Engineer: A lone histidine sits among the charged and hydrophobic side chains of a mostly helical site. The target is a phosphopantetheine attachment site domain from Streptosporangiaceae, and the binder is a nanobody.

Target sequence: MSKDLSQEKVVEGLTGFVRERFLSGDGTGFDEHTPLLAWGILTSLNSAILLNHIAREYGVAVPMERVDEVSFRDVRSIAAMICESAETTA

Starting nanobody: EVQLVESGGGLVQPGGSLTLSCAASGFTFSDALMAWYRQAPGKKRELVAYIIDVGTPDYMKSVKGRFTISRDNAKNSVYLQMNSLRAEDTAVYYCAADDYYEKEVYWGQGTLVTVSS

This is the structural model for those sequences.
Amino acid sequence: MSKDLSQEKVVEGLTGFVRERFLSGDGTGFDEHTPLLAWGILTSLNSAILLNHIAREYGVAVPMERVDEVSFRDVRSIAAMICESAETTA
Amino acid sequence: EVQLVESGGGLVQPGGSLTLSCAASGFTFSDALMAWYRQAPGKKRELVAYIIDVGTPDYMKSVKGRFTISRDNAKNSVYLQMNSLRAEDTAVYYCAADDYYEKEVYWGQGTLVTVSS
Repeated sequence: MSKDLSQEKVVEGLTGFVRERFLSGDGTGFDEHTPLLAWGILTSLNSAILLNHIAREYGVAVPMERVDEVSFRDVRSIAAMICESAETTA
Repeated sequence: EVQLVESGGGLVQPGGSLTLSCAASGFTFSDALMAWYRQAPGKKRELVAYIIDVGTPDYMKSVKGRFTISRDNAKNSVYLQMNSLRAEDTAVYYCAADDYYEKEVYWGQGTLVTVSS
């Protein structure tokens, strides 16, 4: 599982997930650097949904207190956190 | 048809306890993230706690240590045990479910909790 977990694959997967679930599939202008919290994409509900997705797809349990402007600023920041955590957990 | 039916709300004194229940039907309960939200008058709805099928439950900071979320997949039910209640906990509490595979969020109608002397 963790052998196939590359940051670029995680970035791609998360970008698609955000577009589909939080932007209704219309992610015009959205990319891996778009501020998730500052632009209101990650509400409290969307954050819980995203944390569940991360647990299911990547095997990483992220506590809600980690949802902040540092770790969850954008998709690339989240992907880095996931890959770091997967190395520790694996 | 999806249904989420909350119960257990009521009037309680500060320091008291209540147990909220939510009975679910119409979707695959074991695949769902189950959550409790609350909305106080004039405020935005906020996430209180959630629990996934096999994960550790998680809570908003202000309720950690006072509230416990649990689920019973055999009964398709999720619970919120609320202890040491305070006036700031007064709100309508909503049960919510995120159906991971259907990519749908379902909401209950809410149950009122009033914490007052």

Numbering runs sequentially along each chain, with no antibody scheme. What is the evidence on the nanobody's mutations?

Analyst: Every structure and binding outcome here is computed rather than measured.

Engineer: Would one expect the Y50I/Y100Q variant to bind less well than the starting design?

Analyst: Yes, weaker binding is predicted. Y50 in CDR2 lies against target A48, L51 and M64. Y100 in CDR3 hydrogen-bonds to target H53, that histidine, and E57, while resting on H53 and R56. The variant has no reliable pose. Losing two aromatic rings plausibly leaves both patches poorly covered, but the blame cannot be divided. The start remains the running best.

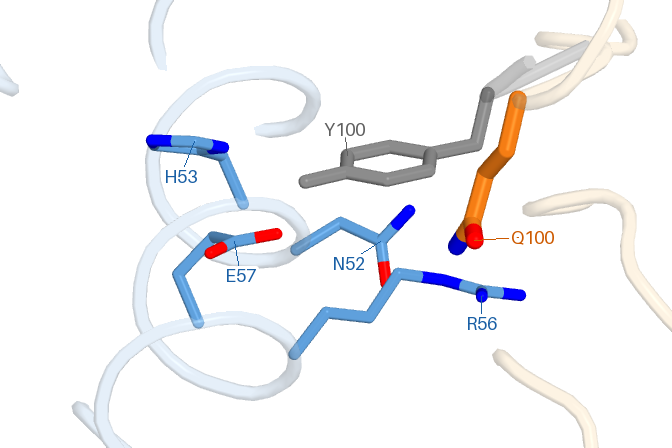
Y100Q laid onto the earlier design's pose, with the old side chain gray, the new one orange and target N52, H53, R56 and E57 blue. Here and below, any dashes link polar atoms that lie close in one sampled model; the description keeps to bonds found in a majority of the models.

Engineer: Can you tell me whether Y50V/V105D damages the interface?

Analyst: Yes, predicted binding suffers. V105 in CDR3 only grazes target R21 and I49, and the new contacts are uncertain. Valine may be too short to cover the hydrophobic patch under Y50, or aspartate may sit poorly near target I49.

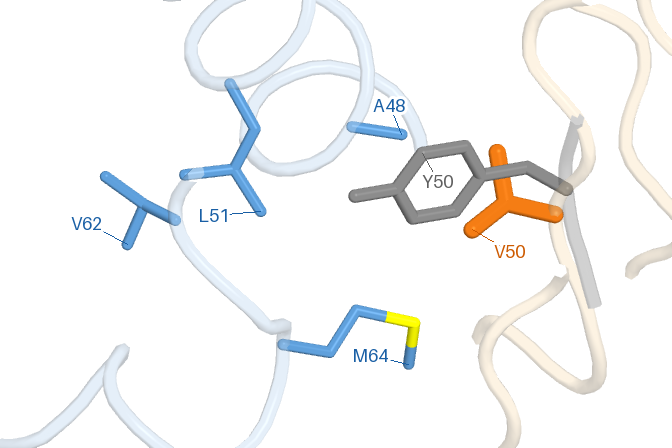
Y50V beside target A48, L51, V62 and M64.

Engineer: After I52L/K103R/E104Q, how well does the nanobody bind?

Analyst: Better than before, by prediction. In CDR2, L52 meets target N52 as isoleucine does. In CDR3, R103 keeps the salt bridge to target E20 and the contact with R21, while Q104 gives up a faint touch on that arginine. Elsewhere, binder D53 settles against target R56, binder D31 loses its backbone hydrogen bond to R56, and binder D58 stops packing against target M64. No single mutation can take the credit, and all three enter the running best.

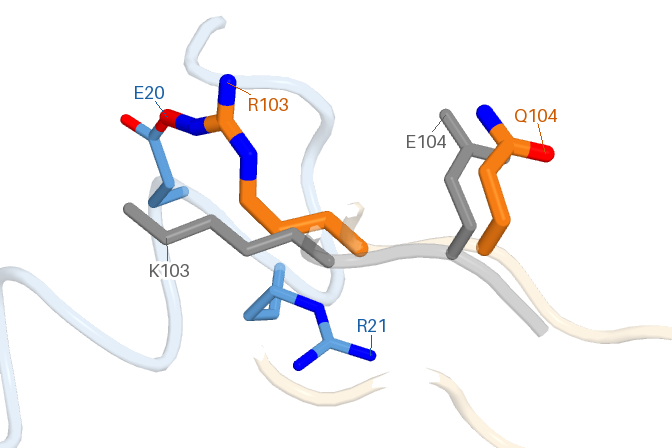
K103R/E104Q near target E20 and R21.

Engineer: Does L33S favour binding or disfavour it?

Analyst: It is predicted to disfavour it. L33 in CDR1 nestles against target A48 and N52. Serine cannot be placed with confidence, but such a small, polar side chain probably fails to fill leucine's space.

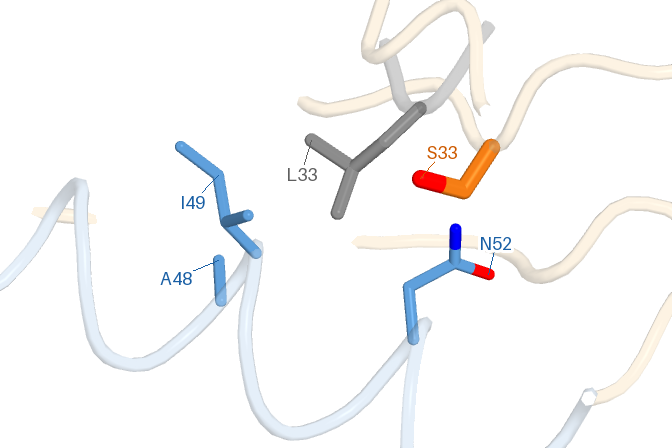
L33S facing target A48, I49 and N52.

Engineer: Does the D53N variant retain, exceed or fall short of the binding of the running best?

Analyst: It falls far short in the predictions. D53 in CDR2 lies against target R56 and forms a salt bridge with it. Asparagine has a similar size, but drops the charge and swaps a hydrogen-bond acceptor for a donor. Without a trustworthy pose, it is unclear which difference matters.

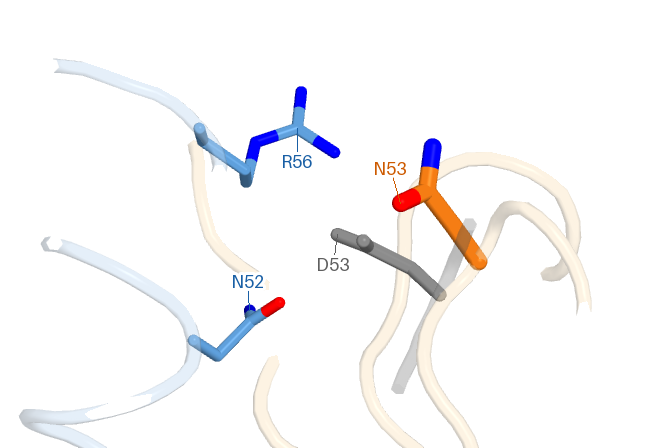
D53N with target N52 and R56.

Engineer: Would one expect Y50W to bind less well than the running best?

Analyst: Yes, far weaker binding is expected. In the running best, Y50 rests on target A48 and M64, whereas the tryptophan variant finds no convincing placement. This round isolates the position and suggests that being aromatic is not enough: the larger double ring may not fit where tyrosine does.

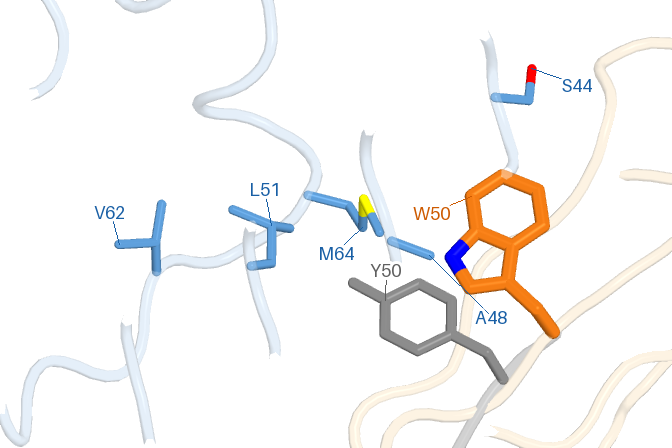
Y50W among target S44, A48, L51, V62 and M64.

Engineer: Can you say whether E102R/R103K damages the interface?

Analyst: No, it is predicted to benefit binding, and the pair joins the running best. The restored K103 keeps the salt bridge to target E20 and lies along both E20 and R21. Position 102, also in CDR3, makes no lasting target contact as either residue. Lysine's packing may help, as may a more positive loop near the target's glutamates, but the contacts do not settle it.

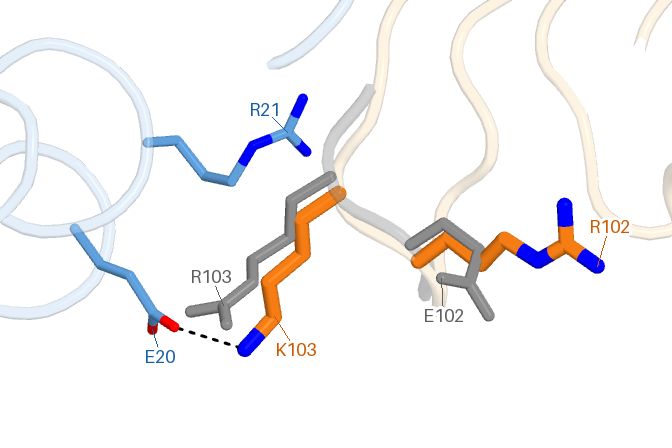
E102R/R103K with target E20 and R21.

Engineer: How well does the nanobody bind after Y50W/D58W/Y100F?

Analyst: Far less well, the predictions say, and its pose is unresolved. D58 in CDR2 hydrogen-bonds to the backbone of target M64, which tryptophan is unlikely to mimic. Phenylalanine lacks the hydroxyl that Y100 can offer target H53 and E57. Since Y50W alone is already very costly, this round says little about the other two mutations.

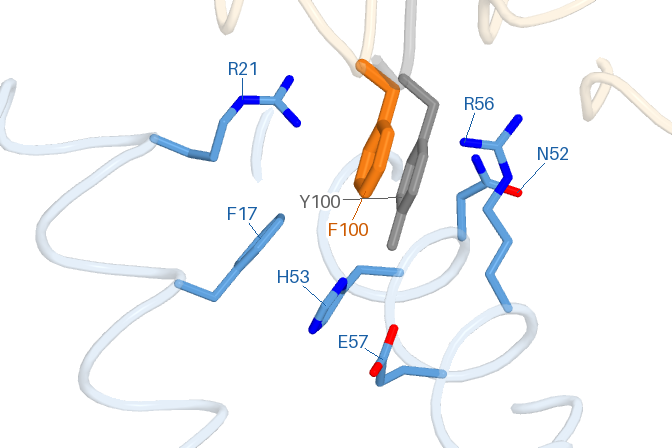
Y100F amid target F17, R21, N52, H53, R56 and E57.

Engineer: Is binding favoured or disfavoured by L52Y/K103N/Q104Y?

Analyst: Strongly disfavoured, as modelled. Beforehand, L52 touches target N52, K103 pairs with target E20, and Q104 just brushes target R21. No dependable structure emerges for the variant. Short, neutral asparagine cannot keep the salt bridge, and the tyrosines may crowd the interface, so several causes are possible.

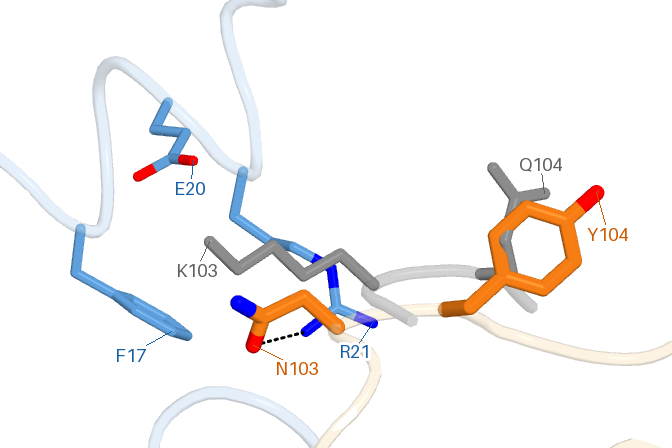
K103N/Q104Y near target F17, E20 and R21.

Engineer: Determine whether Y100R retains, exceeds or falls short of the running best.

Analyst: Its computed binding falls far short. R100 still leans on target R56, but the hydrogen bonds to target H53 and E57 are gone, and two positive charges now sit close together. Neighbouring binder Y101 also loses its hydrogen bond to R56. Repulsion probably compounds the loss of tyrosine's bonds.

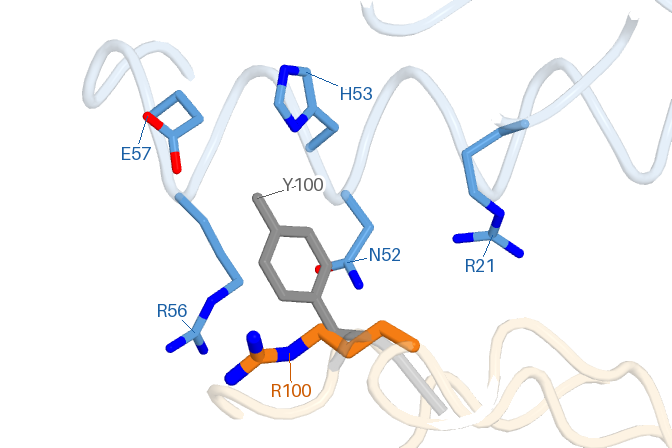
Y100R beside target R21, N52, H53, R56 and E57.

Engineer: Would one expect the L33I variant to bind less well than the running best?

Analyst: Yes, much weaker binding is predicted, with no clear pose. Isoleucine matches leucine in size and hydrophobicity but branches closer to the backbone. Taken with L33S, this suggests that the surface at target A48 and N52 suits leucine's particular shape.

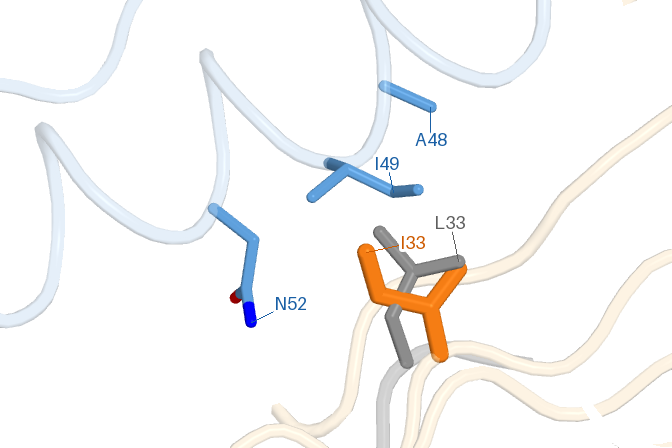
L33I facing target A48, I49 and N52.

Engineer: Could you tell me whether Y100H harms the interface?

Analyst: Yes, modelled binding suffers badly. H100 stays against target R56 but loses tyrosine's contacts with target H53 and E57. Binder Y37, in the framework, also loses a hydrogen bond to target S44. The smaller ring probably cannot reach the partners of tyrosine's hydroxyl.

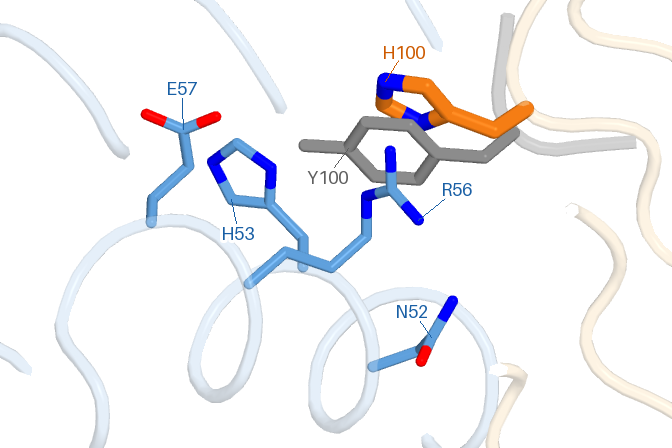
Y100H with target N52, H53, R56 and E57.

Engineer: After D31E/D98G, how well does it bind?

Analyst: It is expected to bind far less well. D31 in CDR1 hardly reaches target R56, whereas D98 in CDR3 forms a salt bridge with target R21 and touches I49. The variant's contacts are uncertain. Glycine removes that side chain and may loosen the loop, making it the likelier cause, though it is not isolated here.

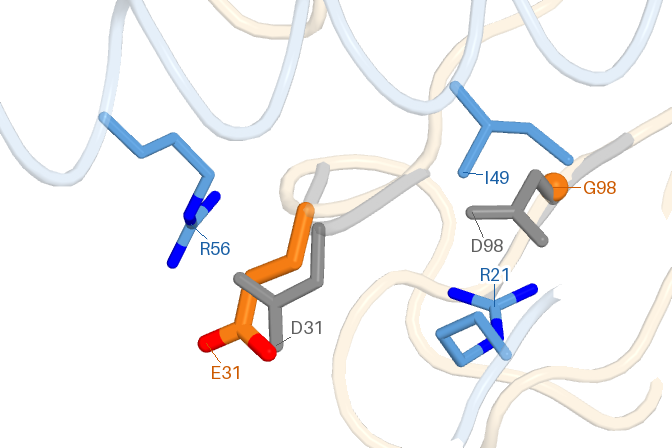
D31E/D98G laid onto the earlier design's pose, with target R21, I49 and R56.

Engineer: Does D58N/Y101D favour binding or disfavour it?

Analyst: It heavily disfavours predicted binding, and the complex cannot be modelled reliably. Asparagine may alter the hydrogen bond from binder D58 to the backbone of target M64. Y101 both rests on target R56 and hydrogen-bonds to it, and aspartate, despite its complementary charge, lacks that reach and surface. Either mutation could be responsible.

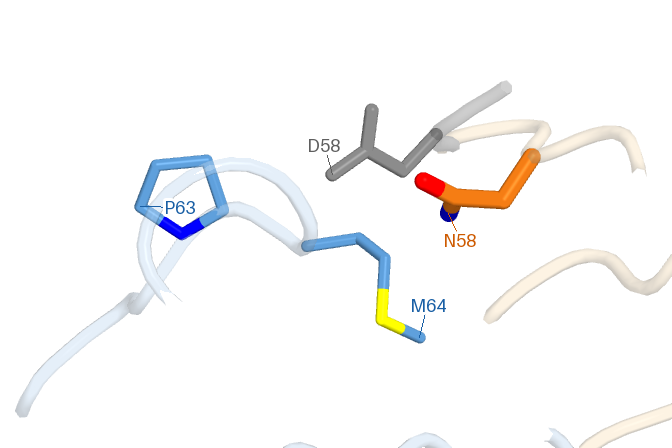
D58N next to target P63 and M64.

Engineer: Does Y100M retain, exceed or fall short of the running best's binding?

Analyst: It is predicted to fall far short. No firm pose is available, but methionine has neither a flat ring to lay against target H53 and R56 nor a hydroxyl for H53 and E57. Hydrophobic bulk alone seems insufficient here.

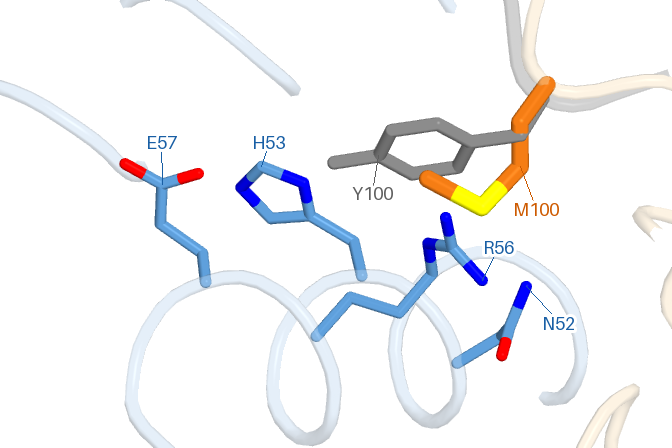
Y100M beside target N52, H53, R56 and E57.

Engineer: Would one expect the D98L variant to bind less well than the running best?

Analyst: Yes, far weaker binding is expected. Its placement is uncertain, and although leucine might touch target I49, it cannot form a salt bridge with target R21. Together with the glycine variant, this points to a need for the carboxylate of D98.

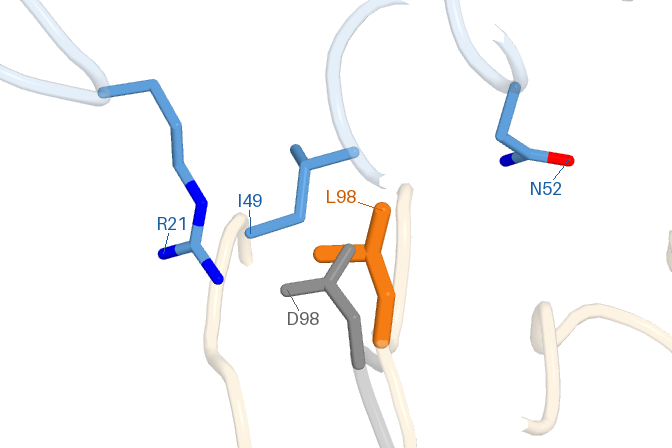
D98L near target R21, I49 and N52.

Engineer: Can you tell me whether D53T damages the interface?

Analyst: No, it benefits predicted binding and is carried forward. The salt bridge to target R56 goes, but T53 hydrogen-bonds to target N52 and R56 and adds a backbone hydrogen bond with N52. Binder L33 also gains contact with target I49. Asparagine and threonine are both neutral yet fare oppositely, so hydrogen-bond geometry probably matters more here than charge.

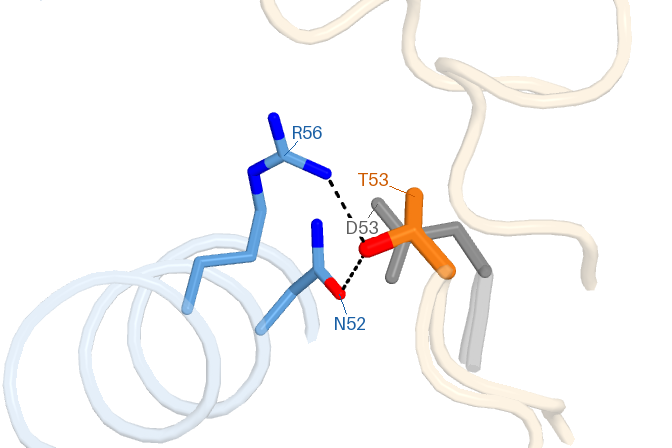
D53T with target N52 and R56.

Engineer: Which design ranks highest overall?

Analyst: The one from that last round, which differs from the start by I52L/D53T/E102R/E104Q. Its predicted binding is far better than the start's, and its interface is modelled with confidence.

Its sequence: EVQLVESGGGLVQPGGSLTLSCAASGFTFSDALMAWYRQAPGKKRELVAYILTVGTPDYMKSVKGRFTISRDNAKNSVYLQMNSLRAEDTAVYYCAADDYYRKQVYWGQGTLVTVSS

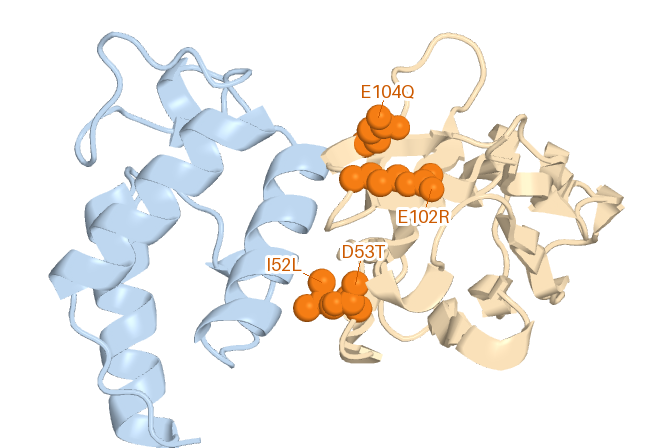
The whole final complex, with the target pale blue, the binder pale orange and the side chains that differ from the start as orange spheres.

Engineer: What does this target want from a binder?

Analyst: In CDR3, the predictions favour tyrosine at 100, with its ring against target H53 and R56 and hydrogen bonds to H53 and E57. They also favour aspartate at 98, opposite target R21. The best design pairs K103 with target E20 and Y101 with target R56, though neither position is tested alone.

Around target A48, N52 and M64, they favour closely fitting shapes: leucine at binder 33, tyrosine at 50, and a small hydrogen-bonding threonine at 53. Binder L52 adds contact with target N52, and binder D58 holds the backbone of target M64. Binder Y37, L47 and V105 cover the patch at target S44 and L45.

They argue against serine or isoleucine at binder 33, tryptophan at 50, asparagine at 53, removing the acid at 98, and replacing Y100, whether with a smaller ring, a flexible hydrophobic chain or a positive charge beside target R56.